Researcher: The target is a KEOPS complex subunit from the TACK group: MEKVEVKILVKTEDPKIVDTLFKAIKPDNVNIPEEISLEFYRENNELTFAVSTEKDIETLISTLREGLDYIGLCLQVLMVNGDEENTN

The starting antibody Fv, numbered sequentially along each chain, is: VH: QVQLVESGPEMRKPGESLKISCKTSGYDFENNWIAWVRQLPGKGLQWMGIIQIHLDRKRYHPSVQGHVTMSTDSSLTTAYLQWSSLKASDTGIYYCARRRPSSSYNYFLDSWGQGTLVTVSS VL: DIQLTQSPDSLAVSLGERATINCKSSQSLYDSSSKKNYLAWYQHKSGQPPKLLFFWASSRASGVSDRFSGSGSGTDFTLTIDNLQAEDVALYYCQHQDTLSGNFGQGTKLEIK

The predicted pose of the binder on its target:
């Protein structure tokens, strides 16, 4: 099978959101099978979660779902905390 | 300026433990990767393994799997290579090297430490 | 696992002449999505850390003389040193890596004839 790559790119105008997301996602929160190549990094105001495989599309899809679900959970927490900080 | 500064030369006997270090500066330590590469006497460069620092995701070359441990301390921006029981065949020079994230498909080692000489003899 | 085989193992070339070092991989290193060959070249002089010469087979690293060139694609790659100088005496390695794996060629020793 040729390589399949999928990227989740989180763009924001606030670099603190990217830094907080990066720090909040930790080893014990993400289960990455050995057959899946994963890149996870921040640049400027962008966070990238990228996965690829040459072998197992079903595992790739499940890894994507887990990553996206966790990013979404972190964003929900940040929106609640952000509202509290903006009450000044 | 990107720097990787490794710990000094070590002399040990077979069966002893050892932990060597690679102190980094001048870049975002957790956003990057550290590979370890060794050169044994009379041999070429040998890939030992790589660690994605933030996720603590690591893979060892089969020839060193179970024999060495890679780890990091982000508060000190330092990577470590550790043996619980050294062998005479571990004598060599050990390099740490940085790999940047793949946003530019950066599958190469752009910055290197100066190397740590490890000598293991009875 | 990708194996890299360099040829020759050692090479003696007269000053001012051209040195040619070949690297062959057991699998293609060309990635169709990025359109890059994931092959790097390093120079390793005694008493110094390895130095990156080329990445993506032919992209020159900062501070590398234009006497050096990298070429090739797929499974066959070449490092060429024109107008050989005394300071070019070193071991030369090709290297491949992906996200979690890497490998070096066995190395080529370059000497002045």
């Amino acid at each position: 099978m040729e390589k399949v790559e999928v990227k989740i790119l989180v763009k924001t105008e606030d670099p603190k959101i990217v830094d907080t997301l990066f720090k909040a996602i930790k080893p014990d929160n993400v289960n990455i099978p050995e057959e899946i190549s994963l890149e996870f990094y921040r640049e400027n105001n962008e966070l990238t979660f990228a996965v690829s495989t040459e072998k197992d599309i079903e595992t790739l899809i499940s890894t994507l779902r887990e990553g996206l679900d966790y990013i979404g959970l972190c964003l929900q927490v940040l929106m609640v905390n952000g509202d509290e900080e903006n009450t000044n | 300026q990107v720097q990787l500064v490794e710990s000094g030369p070590e002399m040990r006997k077979p069966g002893e433990s050892l932990k060597i270090s690679c102190k980094t500066s001048g870049y975002d330590f957790e956003n990057n990767w550290i590979a370890w590469v060794r050169q044994l006497p009379g041999k070429g460069l040998q890939w030992m393994g790589i660690i994605q620092i933030h996720l603590d995701r690591k893979r060892y070359h089969p020839s060193v799997q179970g024999h060495v441990t890679m780890s990091t301390d982000s508060s000190l921006t330092t990577a470590y290579l550790q043996w619980s029981s050294l062998k005479a065949s571990d004598t060599g020079i050990y390099y740490c090297a940085r790999r940047r994230p793949s946003s530019s498909y950066n599958y190469f080692l752009d910055s290197w430490g100066q190397g740590t000489l490890v000598t293991v003899s009875s | 696992d990708i194996q890299l085989t360099q040829s020759p193992d050692s090479l003696a070339v007269s000053l001012g002449e051209r040195a040619t070092i070949n690297c062959k991989s057991s699998q293609s290193l060309y990635d169709s999505s990025s359109k890059k060959n994931y092959l790097a070249w390093y120079q390793h002089k005694s008493g110094q850390p390895p130095k990156l010469l080329f990445f993506w087979a032919s992209s020159r690293a900062s501070g590398v003389s234009d006497r050096f060139s990298g070429s090739g694609s797929g499974t066959d790659f070449t490092l060429t040193i024109d107008n050989l100088q005394a300071e070019d005496v070193a071991l030369y390695y090709c290297q491949h890596q992906d996200t979690l794996s890497g490998n070096f060629g066995q190395g080529t020793k370059l000497e002045i004839k």

Modeller: All structures and binding effects here are predicted rather than measured.

Researcher: I'm thinking about heavy-chain L55F + light-chain D31W. Worth it?

Modeller: Probably, yes. A gain in binding is predicted, and this becomes the baseline. In CDR-H2, L55 rests on target K26 and F40, while the larger phenylalanine also reaches I25, P27 and L38, plausibly filling this hydrophobic patch better. Heavy-chain Q52 gains a hydrogen bond to the target L38 backbone. In CDR-L1, W31 trades a salt bridge with target K3 for packing against K3 and E5. Neither substitution can take sole credit.

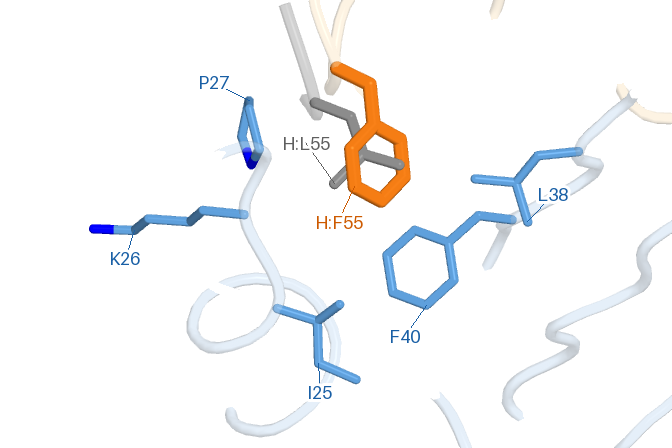
Heavy-chain L55F, with the old side chain gray, the new one orange, and target I25, K26, P27, L38 and F40 blue. Dashes in these pictures mark polar contacts in a single prediction; the text goes by what most predictions agree on, which may be fewer bonds.

Researcher: Compared with the baseline, does heavy-chain D28N + S103W improve binding?

Modeller: No, predicted binding declines sharply. D28 in CDR-H1 forms a salt bridge with target R42, and the S103 backbone in CDR-H3 hydrogen-bonds to target Y41. The variant cannot be placed reliably, so lost charge and excess bulk are only possible explanations.

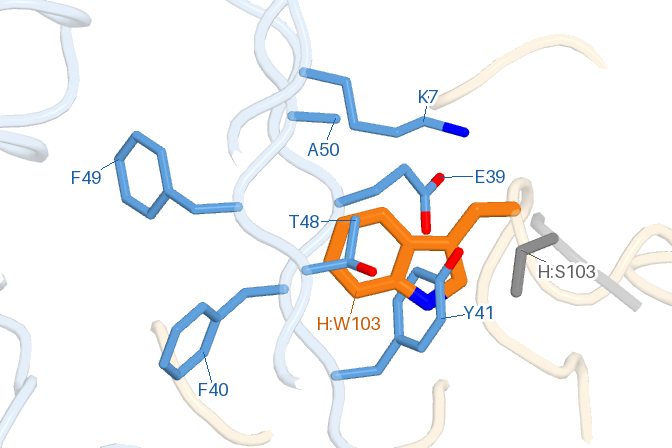
Heavy-chain S103W laid onto the earlier design's pose, near target K7, E39, F40 and Y41.

Researcher: Is binding enhanced by light-chain S28H + W31E?

Modeller: No, it is predicted to be essentially unaltered, so the baseline stays. In CDR-L1, S28 only grazes target M1, and histidine finds no lasting contact. E31 gives up tryptophan's packing and sits near the like-charged target E5. That costs little overall, suggesting the tryptophan is dispensable.

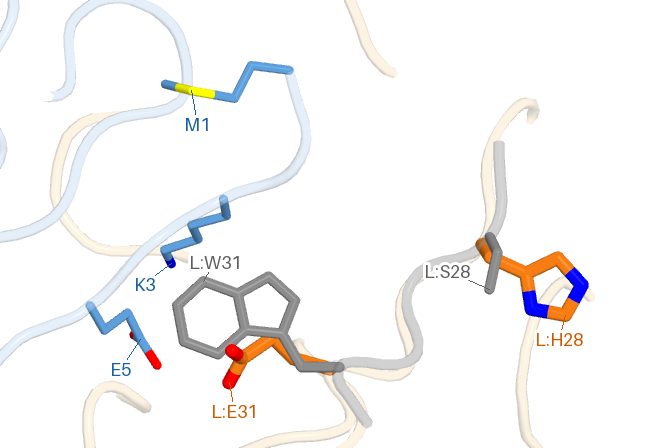
Light-chain S28H + W31E beside target M1, K3 and E5.

Researcher: Would heavy-chain P101E lose grip on the target?

Modeller: Yes, its modelled grip loosens. This CDR-H3 proline lies against target Y41. Glutamate keeps that contact but brings a negative charge close to target E39. Heavy-chain R99 loses its salt bridge to E39, and although heavy-chain Y107 gains a hydrogen bond there, I infer that another acid is unwelcome.

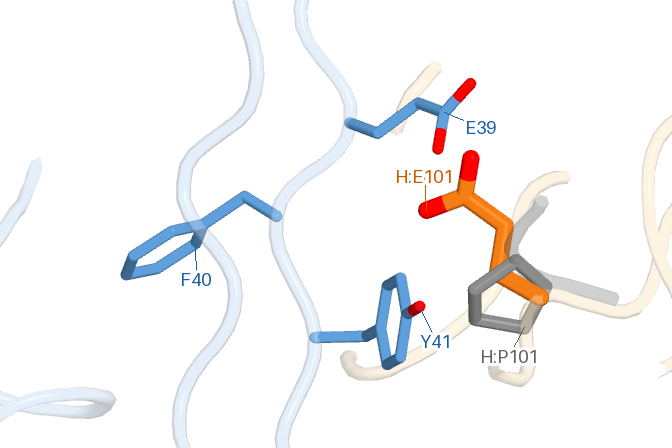
Heavy-chain P101E beside target E39, F40 and Y41.

Researcher: Does light-chain D98G + L100W reduce affinity?

Modeller: Yes, it reduces predicted affinity. In CDR-L3, glycine removes a negative charge near target E54 but makes no stable contact. L100 brushes target E34 and S37, and tryptophan merely brushes S37, so its bulk buys no real packing. These contacts don't explain the decline.

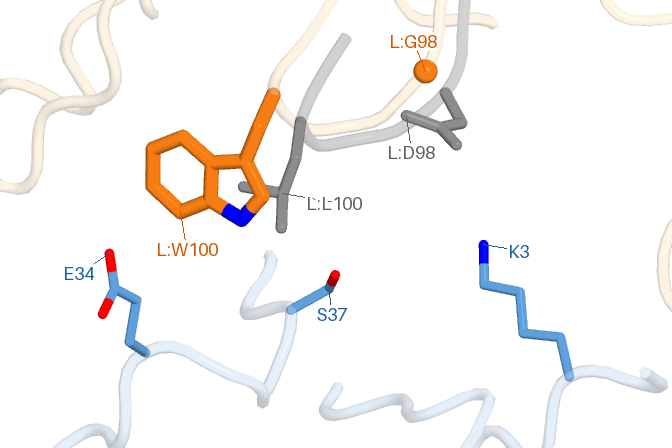
Light-chain D98G + L100W with target K3, E34 and S37.

Researcher: Does heavy-chain R57K + S103N bind more tightly than the baseline?

Modeller: No, computed binding is weaker. R57 in CDR-H2 lies against target I32 and hydrogen-bonds to the I36 backbone. Lysine keeps the packing but bonds to the I32 and P33 backbone instead. N103 retains the backbone bond to target Y41, packs against it and adds a bond to E43. Arginine's broader tip may suit the target loop better, though the pair leaves that open.

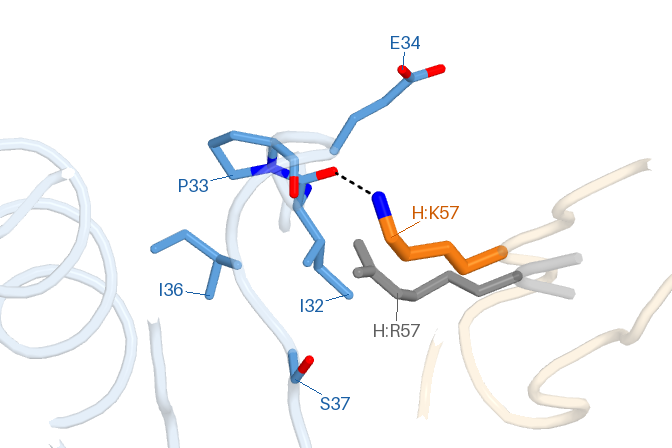
Heavy-chain R57K beside target I32, P33 and I36.

Researcher: Is heavy-chain Y105F worth trying?

Modeller: Probably, yes. Binding is predicted to rise, making this the new baseline. In the preceding baseline, this CDR-H3 tyrosine has no persistent target contact. Phenylalanine settles onto the target's strands at E5, S37, E39, A50, V51 and S52, and light-chain T99 gains a hydrogen bond to target S37. The ring can probably sit there more easily without a hydroxyl, which needs water or a bonding partner.

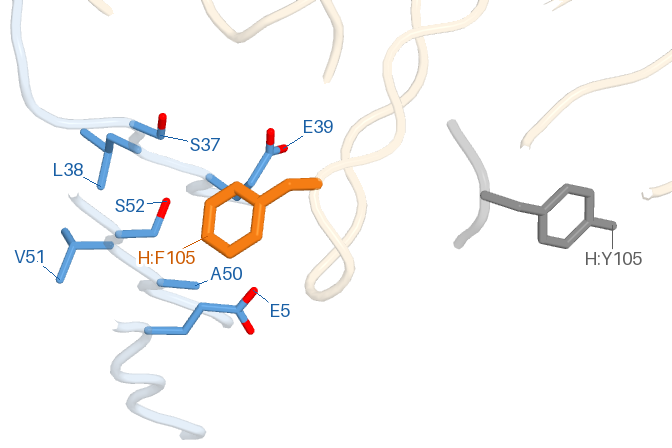
Heavy-chain Y105F near target E5, S37, E39 and A50 to S52, with the old binder laid onto the new pose.

Researcher: Does heavy-chain R57W + F105N improve on that baseline?

Modeller: No, predicted binding falls steeply, and no dependable pose emerges. Tryptophan replaces the arginine that bonds to the target backbone at P33 and I36, while small, polar asparagine replaces the ring covering the strands. Either could be responsible.

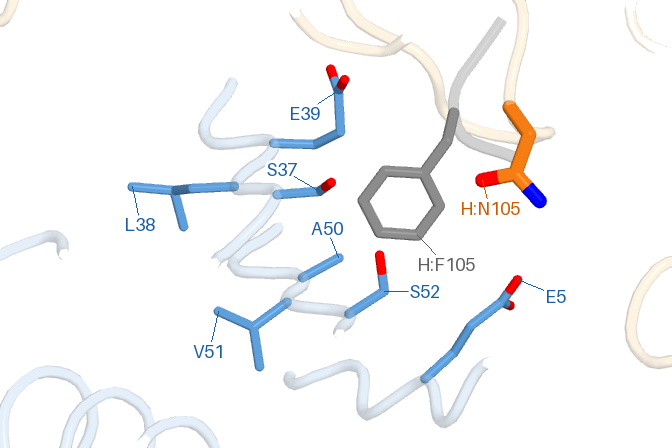
Heavy-chain F105N laid onto the earlier design's pose, near target E5, S37, E39 and A50 to S52.

Researcher: Is binding enhanced by heavy-chain E30D + light-chain W31D?

Modeller: Yes, the prediction is enhanced binding, and both carry forward. In CDR-H1, E30 packs against target F22 and pairs with K26, whereas the shorter aspartate only skims F22. Light-chain 31 returns to its starting aspartate, exchanging packing on target K3 and E54 for the K3 salt bridge, despite the nearby acid E5. That bridge may help, but with contacts also lost, the cause is uncertain.

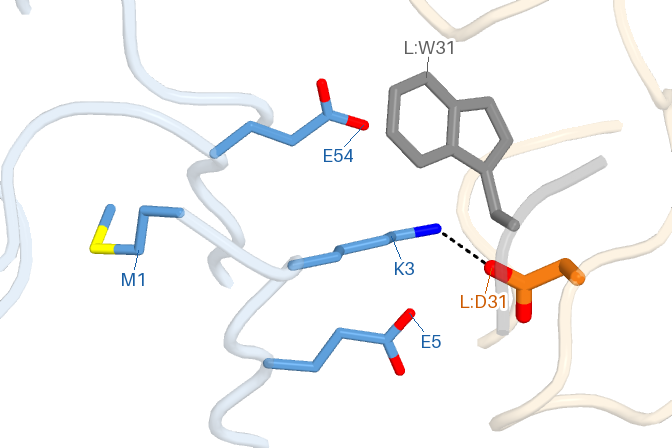
Light-chain W31D with target M1, K3, E5 and E54.

Researcher: Would light-chain L100K loosen the grip?

Modeller: No, the grip is expected to tighten, so this becomes the baseline. Leucine has no consistent target contact here, while lysine hydrogen-bonds to the backbone of target E35. Heavy-chain R59 also comes to rest on target E34. A flexible side chain ending in an amine seems well suited to this acidic loop.

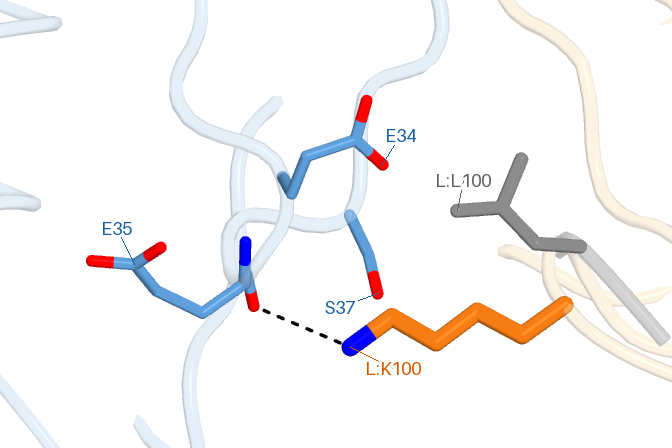
Light-chain L100K beside target E34, E35 and S37.

Researcher: Does heavy-chain F105L + light-chain K100R lower affinity?

Modeller: Yes, computed affinity drops. Leucine touches only target E5 and E39, giving up the ring's contacts with S37, L38 and A50 to S52. Arginine loses the bond to the target E35 backbone and lies near the positive target K55. Both keep their chemical class, yet neither reproduces the fit.

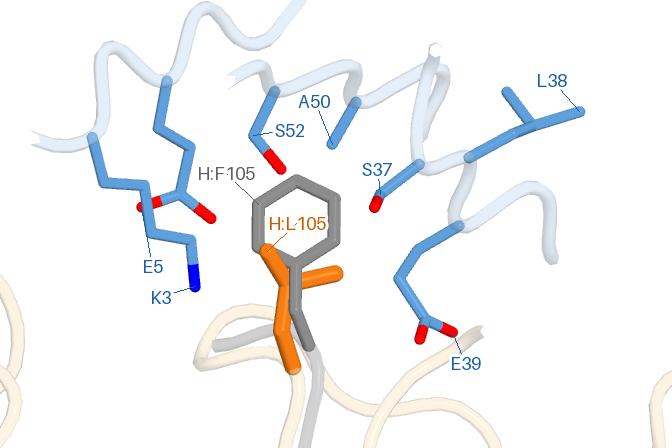
Heavy-chain F105L with target E5, S37, E39, A50 and S52.

Researcher: Does heavy-chain D28Y + light-chain D31R bind more tightly?

Modeller: No, binding is predicted to weaken. Tyrosine packs against target F22 and R42 but forfeits the R42 salt bridge. Arginine turns the salt bridge with target K3 into a meeting of positive charges. The added packing apparently cannot make up for the lost charge pairing.

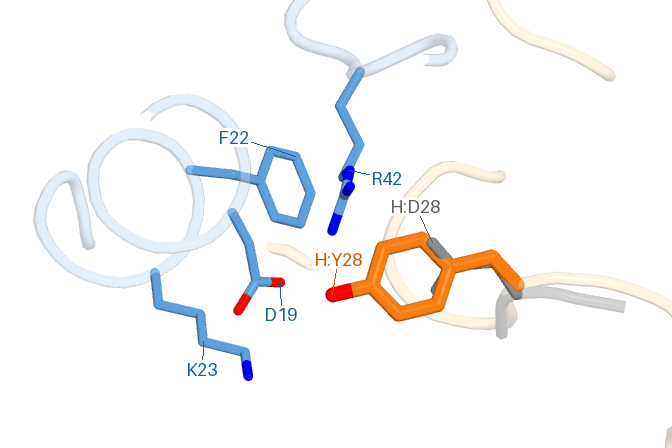
Heavy-chain D28Y beside target F22 and R42.

Researcher: What about heavy-chain H54M + R99K? Is that worthwhile?

Modeller: Probably not, as modelled binding falls. H54 in CDR-H2 hydrogen-bonds to the backbone of target F22 and I25 and packs against F22 and F40. Methionine touches F22 and I25 but cannot supply those bonds. In CDR-H3, K99 preserves the salt bridge with target E39, so the histidine is the likelier loss, though it isn't changed alone.

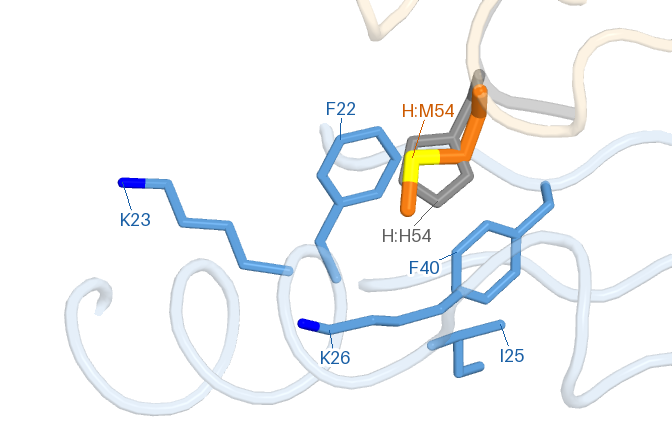
Heavy-chain H54M among target F22, I25 and F40.

Researcher: Against the baseline, does heavy-chain R57D improve binding?

Modeller: No, predicted binding declines. Aspartate still touches target I32 but loses the bonds to the P33 and I36 backbone, and light-chain K100 shifts its bond from target E35 to E34. This single substitution supports a need for a long hydrogen-bond donor, since aspartate cannot donate to backbone carbonyls and adds negative charge to an acidic region.

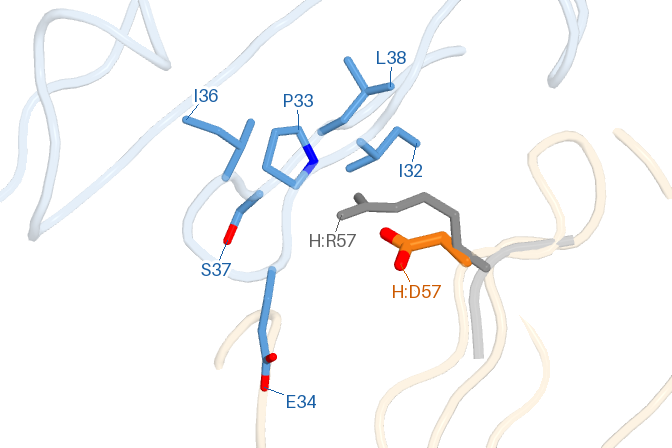
Heavy-chain R57D beside target I32, P33, E34 and I36.

Researcher: Is binding enhanced by heavy-chain D30Q + F105I?

Modeller: No, it is greatly diminished in the prediction. Glutamine packs against target F22 more than aspartate does, but isoleucine holds none of phenylalanine's contacts. Heavy-chain S103 also loses its backbone bonds to target K7 and Y41. A branched side chain probably cannot replace the flat ring, although Q30 may contribute.

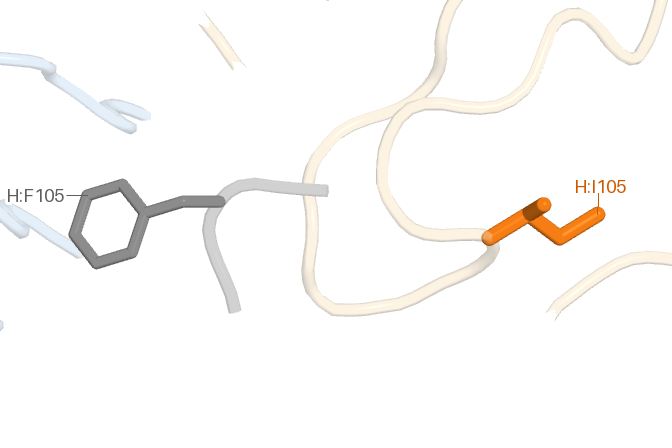
Heavy-chain F105I, with the old binder laid onto the new pose and no target residue close enough to draw.

Researcher: Would heavy-chain S102P lose grip?

Modeller: Yes, the predicted grip loosens greatly. In CDR-H3, the S102 backbone hydrogen-bonds to target E39, whereas proline only packs against Y41. The backbone bonds linking heavy-chain S103 to target K7 and heavy-chain Q52 to target L38 also disappear. Proline lacks an amide hydrogen and restricts the backbone, which probably disrupts the loop's pairing with the target strand.

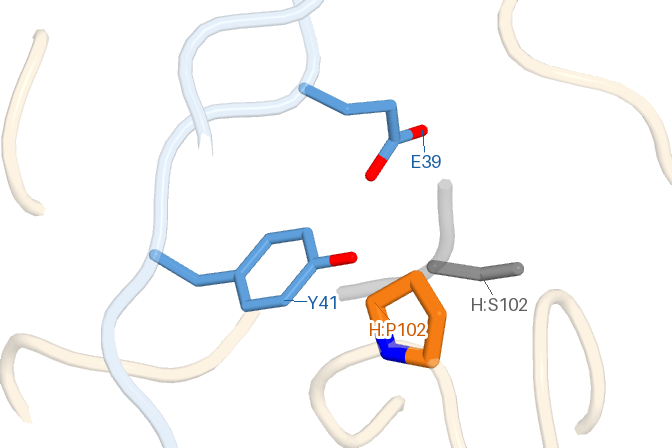
Heavy-chain S102P beside target E39 and Y41.

Researcher: Does heavy-chain P101I + F105T reduce affinity?

Modeller: Yes, predicted affinity is much lower. Isoleucine keeps proline's contact with target Y41, but threonine finds no lasting hold where the ring sat. Heavy-chain S102 loses its backbone bond to target E39, and heavy-chain S103 exchanges its bond to target K7 for bonds to E43. The missing ring is a likely cause, though proline may also help shape the loop.

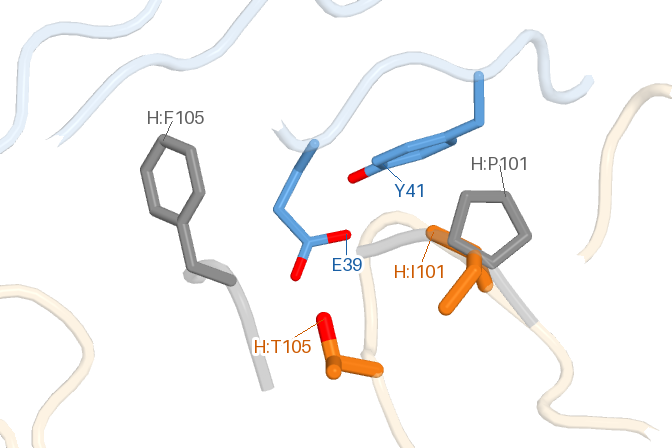
Heavy-chain P101I + F105T near target E39 and Y41, with the old binder laid onto the new pose.

Researcher: Which design is best overall?

Modeller: The one carrying heavy-chain E30D + L55F + Y105F and light-chain L100K, with light-chain D31 restored. Its interface is confidently modelled, and its predicted binding is far better than the start's: VH: QVQLVESGPEMRKPGESLKISCKTSGYDFDNNWIAWVRQLPGKGLQWMGIIQIHFDRKRYHPSVQGHVTMSTDSSLTTAYLQWSSLKASDTGIYYCARRRPSSSFNYFLDSWGQGTLVTVSS VL: DIQLTQSPDSLAVSLGERATINCKSSQSLYDSSSKKNYLAWYQHKSGQPPKLLFFWASSRASGVSDRFSGSGSGTDFTLTIDNLQAEDVALYYCQHQDTKSGNFGQGTKLEIK

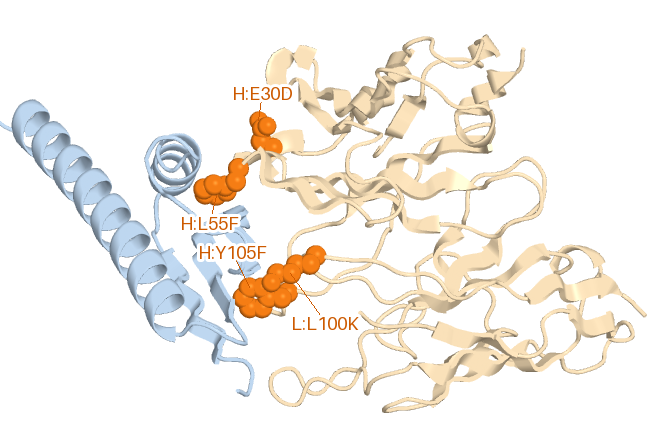
The whole final complex, with the target pale blue, the binder pale orange and side chains that differ from the start as orange spheres.

Researcher: What does this target want from a binder?

Modeller: The predictions favor phenylalanine at heavy-chain 105, across the target's strands, and at heavy-chain 55, on the patch around target I25, L38 and F40. They favor hydrogen-bond donors for the target's exposed backbone: heavy-chain H54 near F22 and I25, heavy-chain R57 near P33 and I36, and light-chain K100 near E35. They also favor keeping the backbone bonds of heavy-chain S102 and S103, and the charge pairs of heavy-chain D28 with target R42, heavy-chain R99 with target E39, and light-chain D31 with target K3.

On the heavy chain, they disfavor acids at 57 and 101 and proline at 102. Every design replacing F105 with a non-aromatic residue also fares worse, although each carries a second substitution. Contacts that appear only in paired substitutions deserve similar caution.